Nanobody substitutions against 6-phosphogluconolactonase

An exposed strand edge poses a chemical problem: a binder has to pair with its backbone amides and carbonyls while also accommodating the mixed nonpolar, polar and acidic side chains around it. Here the strand belongs to 6-phosphogluconolactonase from a cartilaginous fish, and the binder is a nanobody. All structures and changes in binding come from computation, and none has been measured.

Target sequence: LIQKQLLSKISIPNNHVVAINPTLPVEEAAKDYAVRLRELFPGDNMPVFDLLILGMGPDGHTCSLFPDHPLLKEQTQIIAPISNSPKPPPRRITMTLPLLNAARSAVFVVTGDSKATVLKEVLEGKSANPLPAGLVQPAEVNWFVDQASASKLSSPGDQDLP

Starting nanobody: QVQLVESGGGLVQTGGSLRLSCAASGRTSSIYTYGWFRQAPGKEREFVSSIRLKPTTFFYANSVKGRFTISRDNAKNTVYLQMNSLKAEDTAVYYCAAADSKETRYNNPGDYQYWGQGTQVTVSS

Structure prediction before any mutation:
Amino acid sequence: LIQKQLLSKISIPNNHVVAINPTLPVEEAAKDYAVRLRELFPGDNMPVFDLLILGMGPDGHTCSLFPDHPLLKEQTQIIAPISNSPKPPPRRITMTLPLLNAARSAVFVVTGDSKATVLKEVLEGKSANPLPAGLVQPAEVNWFVDQASASKLSSPGDQDLP
Amino acid sequence: QVQLVESGGGLVQTGGSLRLSCAASGRTSSIYTYGWFRQAPGKEREFVSSIRLKPTTFFYANSVKGRFTISRDNAKNTVYLQMNSLKAEDTAVYYCAAADSKETRYNNPGDYQYWGQGTQVTVSS
């Protein structure tokens, strides 16, 4: 519901839709996708998206960037393969943190109570090891959450009433 | 040390729209969260919507989700509540609130330190 309202205000030209080539092995698919993406953003610099629309899993992953995965340290590839994803399918391609953090803006849309614990950690946690969604920090980040996913925010740690 | 003044309330027909404004003045740089709450006669004050500023996070009560939109104009220190598709049950006094603590529960009026005087919204058929 919230996604529908947001997307209805965004116009995407059809010729700017880039799809994964499903006939390629994951390593080649990542390289192919990176090439296609750079063709849309000519120049020798990092592609800069105006807006990223992202989700977050109950473990705090975004895209296919999972907690403690070595890809979180990737610094050069904009699209990378992952062959041991904890979620099916195990072989995927993903945007990397360099690409995500080069964007002008990101919007996270998070719904459901299965996300509540991890959303609290991402938005309010003080850990030195942020979860992957917390590592996505382009110049502007906005979060849209529902009551279920937000149920633990500002943890009531709430005072016992006497 | 933070003052909040609401405006934009009034009488409107079912299905109509209103936009409430909350002008903030004073030490607004200390504010982490702005919220809208409402209170109908004989009822407890209830959460409507809030915006937390670090990181920017938008919250809505289920009863208003999809119909109301909170926004903020940082240059004017003004928070807005755009209310569409208004229903009779939206009739209430609407209050703007602000909190200067990172530990504010977004939907708990007791965690907000600064309050406006309220603006009446009446939805009639």

Numbering is sequential along each chain, without an antibody scheme. At the start, the nanobody's CDR2 runs alongside target residues N142 to V145, while CDR3 lies near target A150 and S154. Substitutions are always in the nanobody, and each mutant is compared with the parent sequence, meaning the best design up to that point.

1. R to P at position 105 in CDR3 is predicted to be harmful. The arginine rests against target S154 and P156, whereas the mutant cannot be placed reliably. Proline has less reach and restricts the loop backbone, either of which could be responsible. R105 stays.

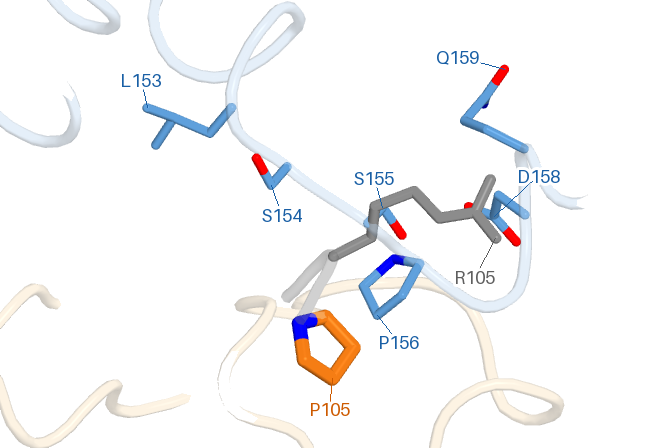
R to P at position 105 near target S154 and P156, with the old side chain gray, the new one orange and target residues blue. Here and below, any dashes link polar atoms that lie close in one sampled model; the text follows the consensus of the predictions, so the two can differ.

2. With F to L at position 59 in CDR2, the nanobody is predicted to bind far better. Phenylalanine touches target V145, A150 and L153; leucine keeps V145 and A150 and trades L153 for D146 and Q147. A smaller, flexible hydrophobic group may settle more easily where the target strand ends. Elsewhere, nanobody R52 gains close contact with target E124, while nanobody N62 loses a hydrogen bond to target Q147 and R105 leaves target S154. This mutant becomes the parent sequence.

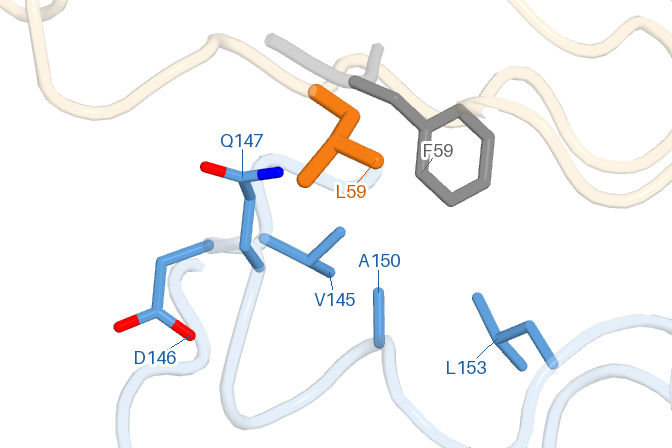
F to L at position 59, with target V145, D146, Q147, A150 and L153.

3. T to I at position 56 in CDR2 is predicted to be deleterious. Both residues lie against target N142 and hydrogen bond to target W143, backbone to backbone. The unchanged contacts offer no explanation, though isoleucine's extra bulk may fit poorly. T56 is kept.

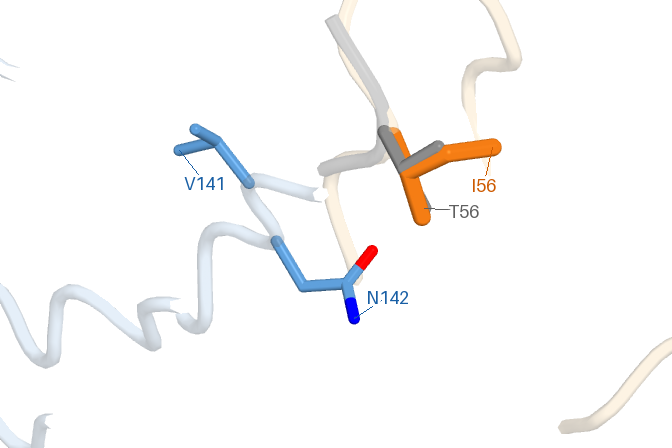
T to I at position 56, beside target V141 and N142.

4. The mutant with F to K at position 58 in CDR2 is predicted to bind far worse. In the parent sequence, the ring lies on target N142 and F144, and the backbone pairs with target W143 and V145. With lysine, no dependable binding mode emerges. A flexible, charged chain is probably a poor replacement for a flat ring here, and F58 remains.

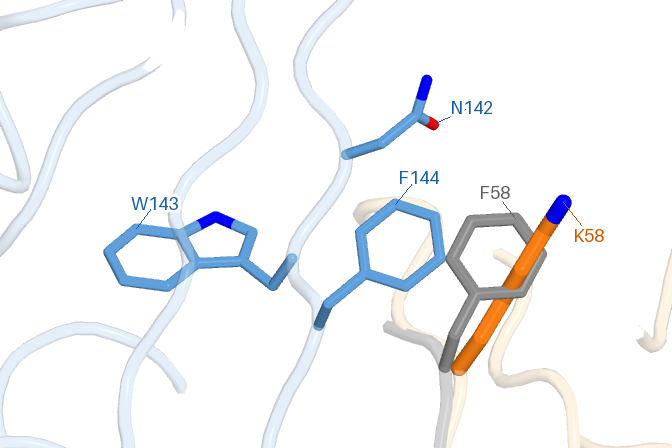
F to K at position 58, overlaid on the earlier design's pose, with target N142, W143 and F144.

5. Together, P to L at position 55, E to D at position 103 and Y to Q at position 106 are predicted to be very harmful. In the parent sequence, P55 sits against target L123 and W143, E103 only grazes target S154, and Y106 covers target A150 and hydrogen bonds to the backbone of Q147. The mutant's placement is uncertain, and the loss cannot be assigned to any one substitution. None is retained.

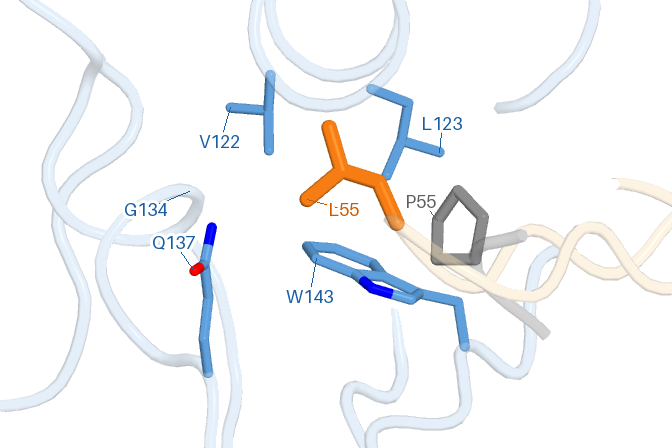
P to L at position 55, with target residues including L123 and W143.

6. R to K at position 52, F to V at position 58 and Y to R at position 106 are jointly predicted to be strongly deleterious. They alter the salt bridge partner of target E124, the ring on target F144 and the ring on target A150. Lysine keeps the charge but has less reach than arginine, and valine offers little surface. With no trustworthy model of the complex, these effects cannot be separated. The parent sequence stands.

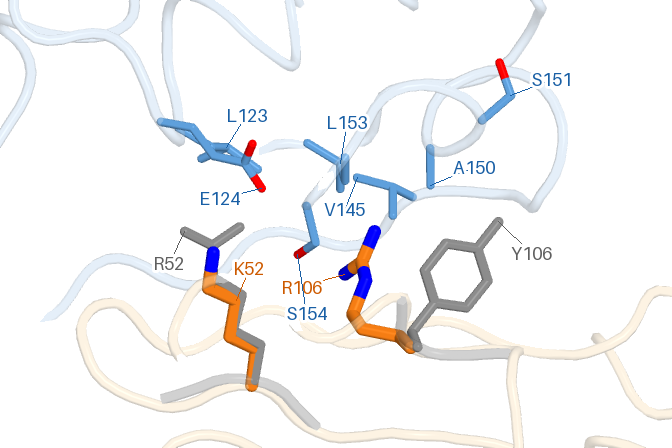
Y to R at position 106 and R to K at position 52, overlaid on the earlier design's pose, with target residues including E124 and A150.

7. Much worse binding is predicted for F to L at position 58 combined with T to V at position 104 and Y to N at position 106. Both rings are again removed, along with the threonine that has a backbone hydrogen bond with target S154. The mutant finds no convincing orientation. Lost aromatic surface may contribute, but no substitution is isolated, and all are dropped.

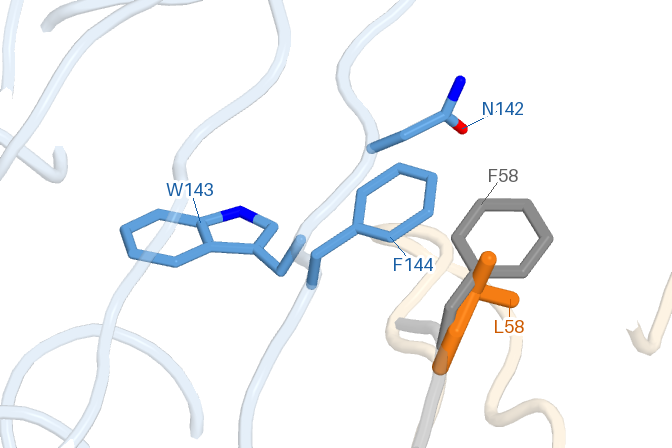
F to L at position 58, with target N142, W143 and F144.

8. F to H at position 58 is predicted to be beneficial. Histidine preserves the contact with target F144 and the backbone pairing with W143 and V145, and it now hydrogen bonds to target N142. A flat ring with polar nitrogens seems suited to lying between an aromatic side chain and an amide. Nanobody K65 also gains a salt bridge to target D146, while L59 loses touch with target Q147. H58 is carried forward.

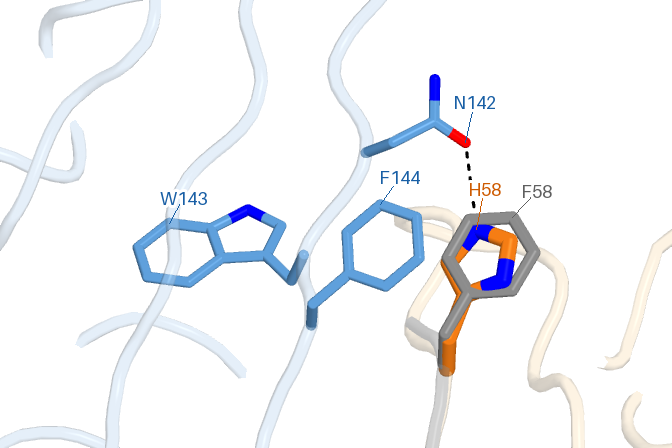
F to H at position 58, with target N142, W143 and F144.

9. The mutant combining T to V at position 56, E to D at position 103 and Y to M at position 106 is predicted to bind better. Valine, about the size of threonine, keeps the contacts with target N142 and W143. Aspartate brushes target S154 as glutamate does, and methionine gives up tyrosine's contact with target A150 for a faint one with L153. Nanobody L59 regains target Q147, but P55 leaves target W143, N62 loses its backbone hydrogen bond with target Q147, and the K65 salt bridge disappears. These shifts do not explain the gain or single out its source. All three substitutions enter the parent sequence.

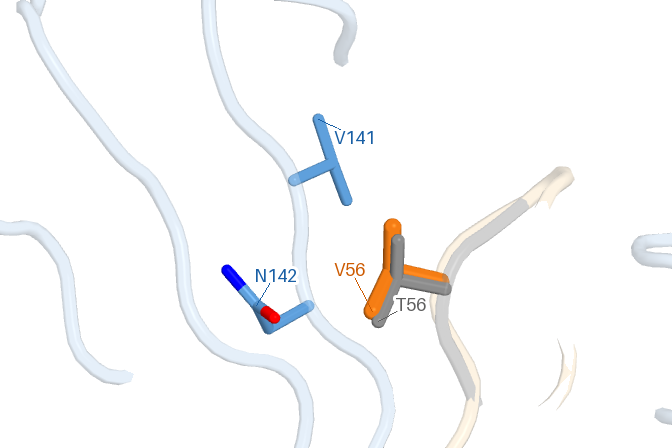
T to V at position 56, beside target V141 and N142.

10. G to N at position 110 in CDR3 is predicted to be neutral. Neither residue makes lasting contact with the target, so the added amide appears to have no partner there. G110 stays.

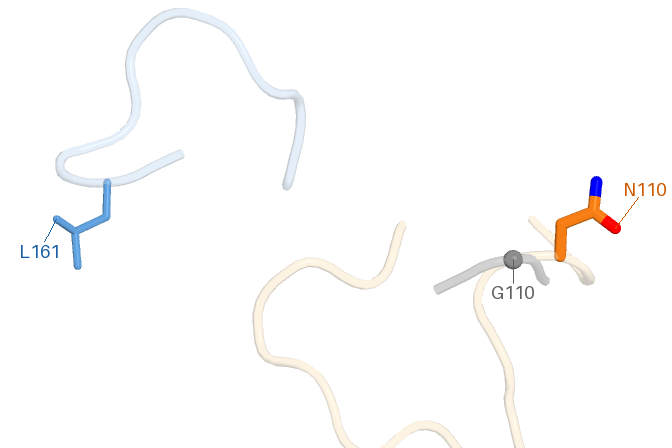
G to N at position 110, with target L161.

11. Reverting L to F at position 59 is predicted to be very harmful. Leucine fits against target V145, D146, Q147 and A150, while the revertant has no well-defined placement. This agrees with mutant 2 and suggests that the rigid ring is too bulky here. L59 is kept.

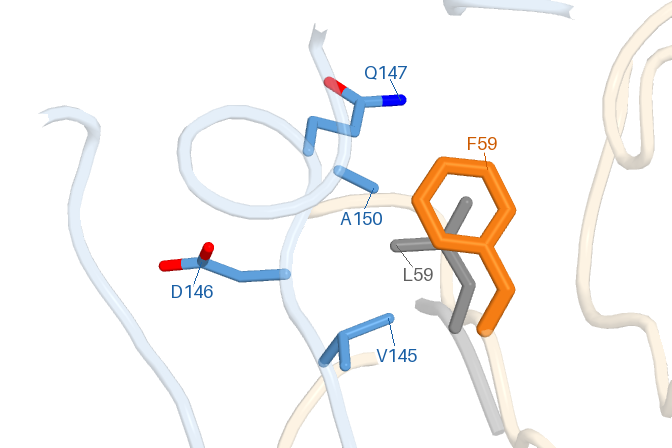
L to F at position 59, with target V145, D146, Q147 and A150.

12. With V to H at position 56, predicted binding is far worse. The contact with target N142 and the backbone bond to W143 both persist, so neither accounts for the drop. As with isoleucine, a larger side chain may be hard to accommodate. V56 remains.

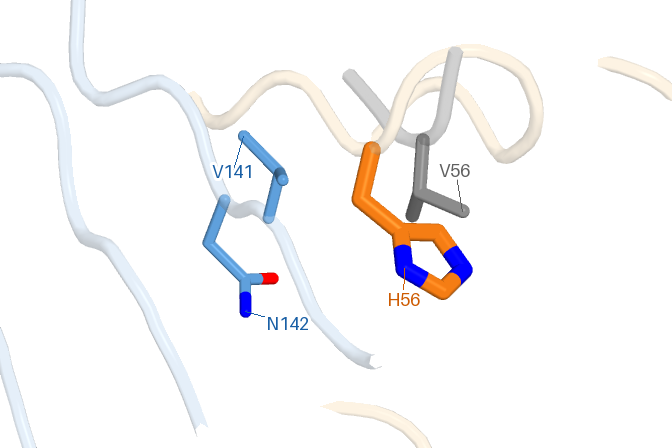
V to H at position 56, beside target V141 and N142.

13. R to G at position 52 in CDR2 is predicted to be deleterious. Arginine lies along target E124 and forms a salt bridge with it. Glycine makes no stable contact, and the nanobody shifts on the target, suggesting that the charge pair helps fix its orientation. R52 is retained.

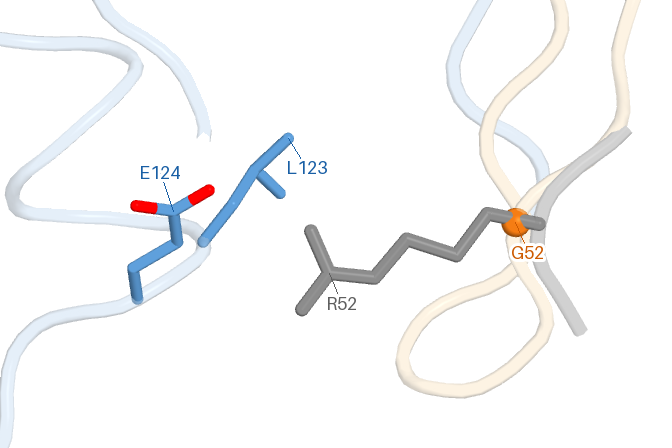
R to G at position 52, with target L123 and E124.

14. T to H at position 104 is predicted to be harmless, with no clear gain. The hydrogen bonding with target S154 persists and now includes a bond between the backbones, and nanobody D103 meets target P156. Bonding through the backbone may make side-chain identity less important here. The parent sequence keeps T104.

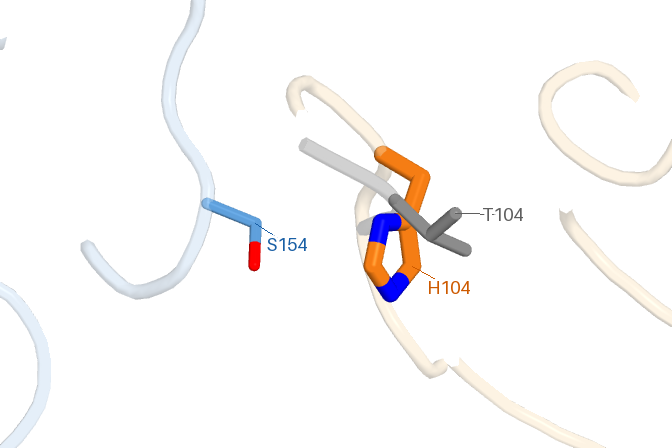
T to H at position 104, next to target S154.

15. The mutant with L to S at position 59 is predicted to bind much worse. Leucine's contacts from target V145 to A150 give way to an unresolved binding mode. Serine is probably too small and polar to cover this patch, just as phenylalanine seems too large. L59 stays.

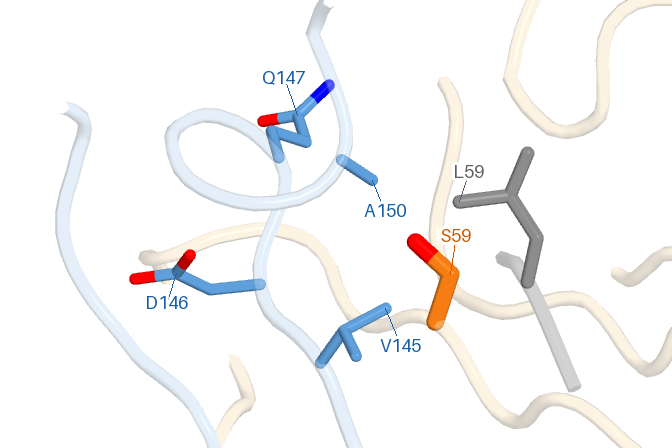
L to S at position 59, with target V145, D146, Q147 and A150.

16. For P to L at position 109 in CDR3, the predicted effect is neutral. Neither side chain engages the target consistently, so the extra hydrophobic surface seems to go unused. P109 is kept.

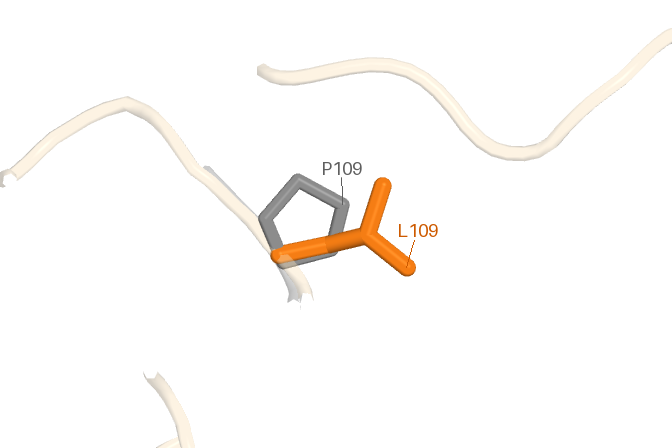
P to L at position 109, with the old binder overlaid on the new pose and no target residue near enough to draw.

17. V to L at position 56 is predicted to be harmful. Once more, the contacts with target N142 and W143 are unchanged. Isoleucine, histidine and leucine each fare worse than the smaller residue they replace, which points to a size limit. The parent sequence keeps V56.

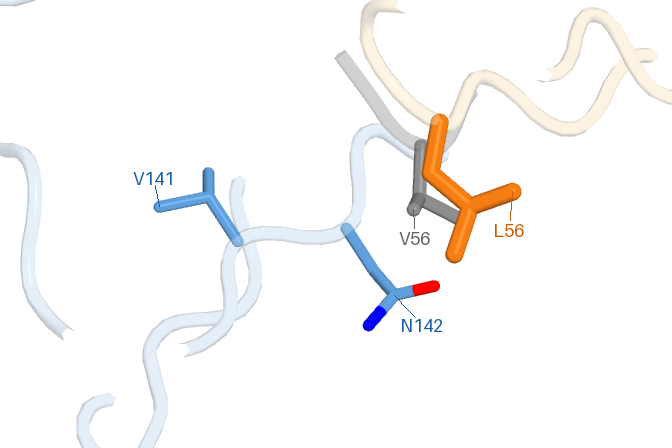
V to L at position 56, beside target V141 and N142.

18. D to S at position 103 is predicted to be neutral. Both residues only skim target S154, and the negative charge appears to contribute little. D103 remains.

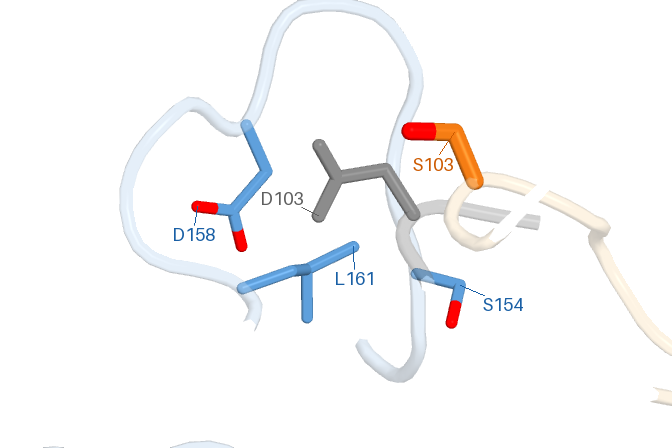
D to S at position 103, with target S154, D158 and L161.

The best design overall is mutant 9, which carries V56, H58, L59, D103 and M106. It is predicted to bind far better than the starting nanobody, with moderate confidence in the modelled interface.

Final sequence: QVQLVESGGGLVQTGGSLRLSCAASGRTSSIYTYGWFRQAPGKEREFVSSIRLKPVTHLYANSVKGRFTISRDNAKNTVYLQMNSLKAEDTAVYYCAAADSKDTRMNNPGDYQYWGQGTQVTVSS

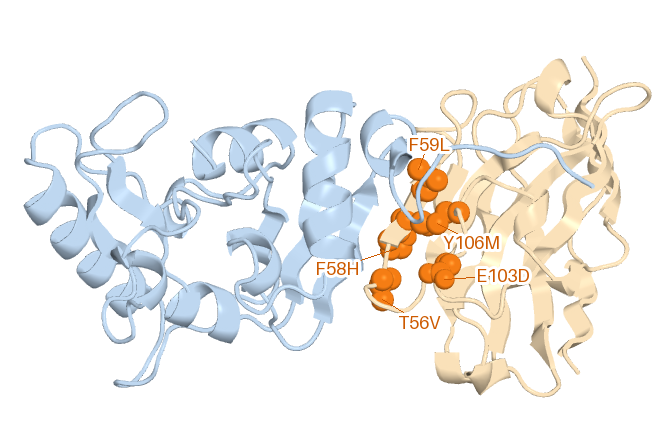
The final complex, with the target pale blue, the nanobody pale orange and the side chains that differ from the start as orange spheres.

The predictions favor an interface carried by CDR2, with the backbone of nanobody positions 56 and 58 paired to target W143 and V145. Position 56 does best with a small side chain, valine or threonine. Position 58 favors histidine, which can lie on target F144 while hydrogen bonding to N142. Position 59 favors the medium-sized hydrophobic leucine against target V145, D146, Q147 and A150, and position 52 favors arginine opposite target E124.

In the final model, nanobody P55 and T57 add contacts with target L123, W143 and V145, while nanobody F47 and N107 meet target Q147. CDR3 positions 103, 104, 109 and 110 tolerate the single substitutions tried, without predicted benefit. The predictions argue against larger residues at 56, lysine at 58, phenylalanine or serine at 59, proline at 105, and removing the side chain that pairs with target E124.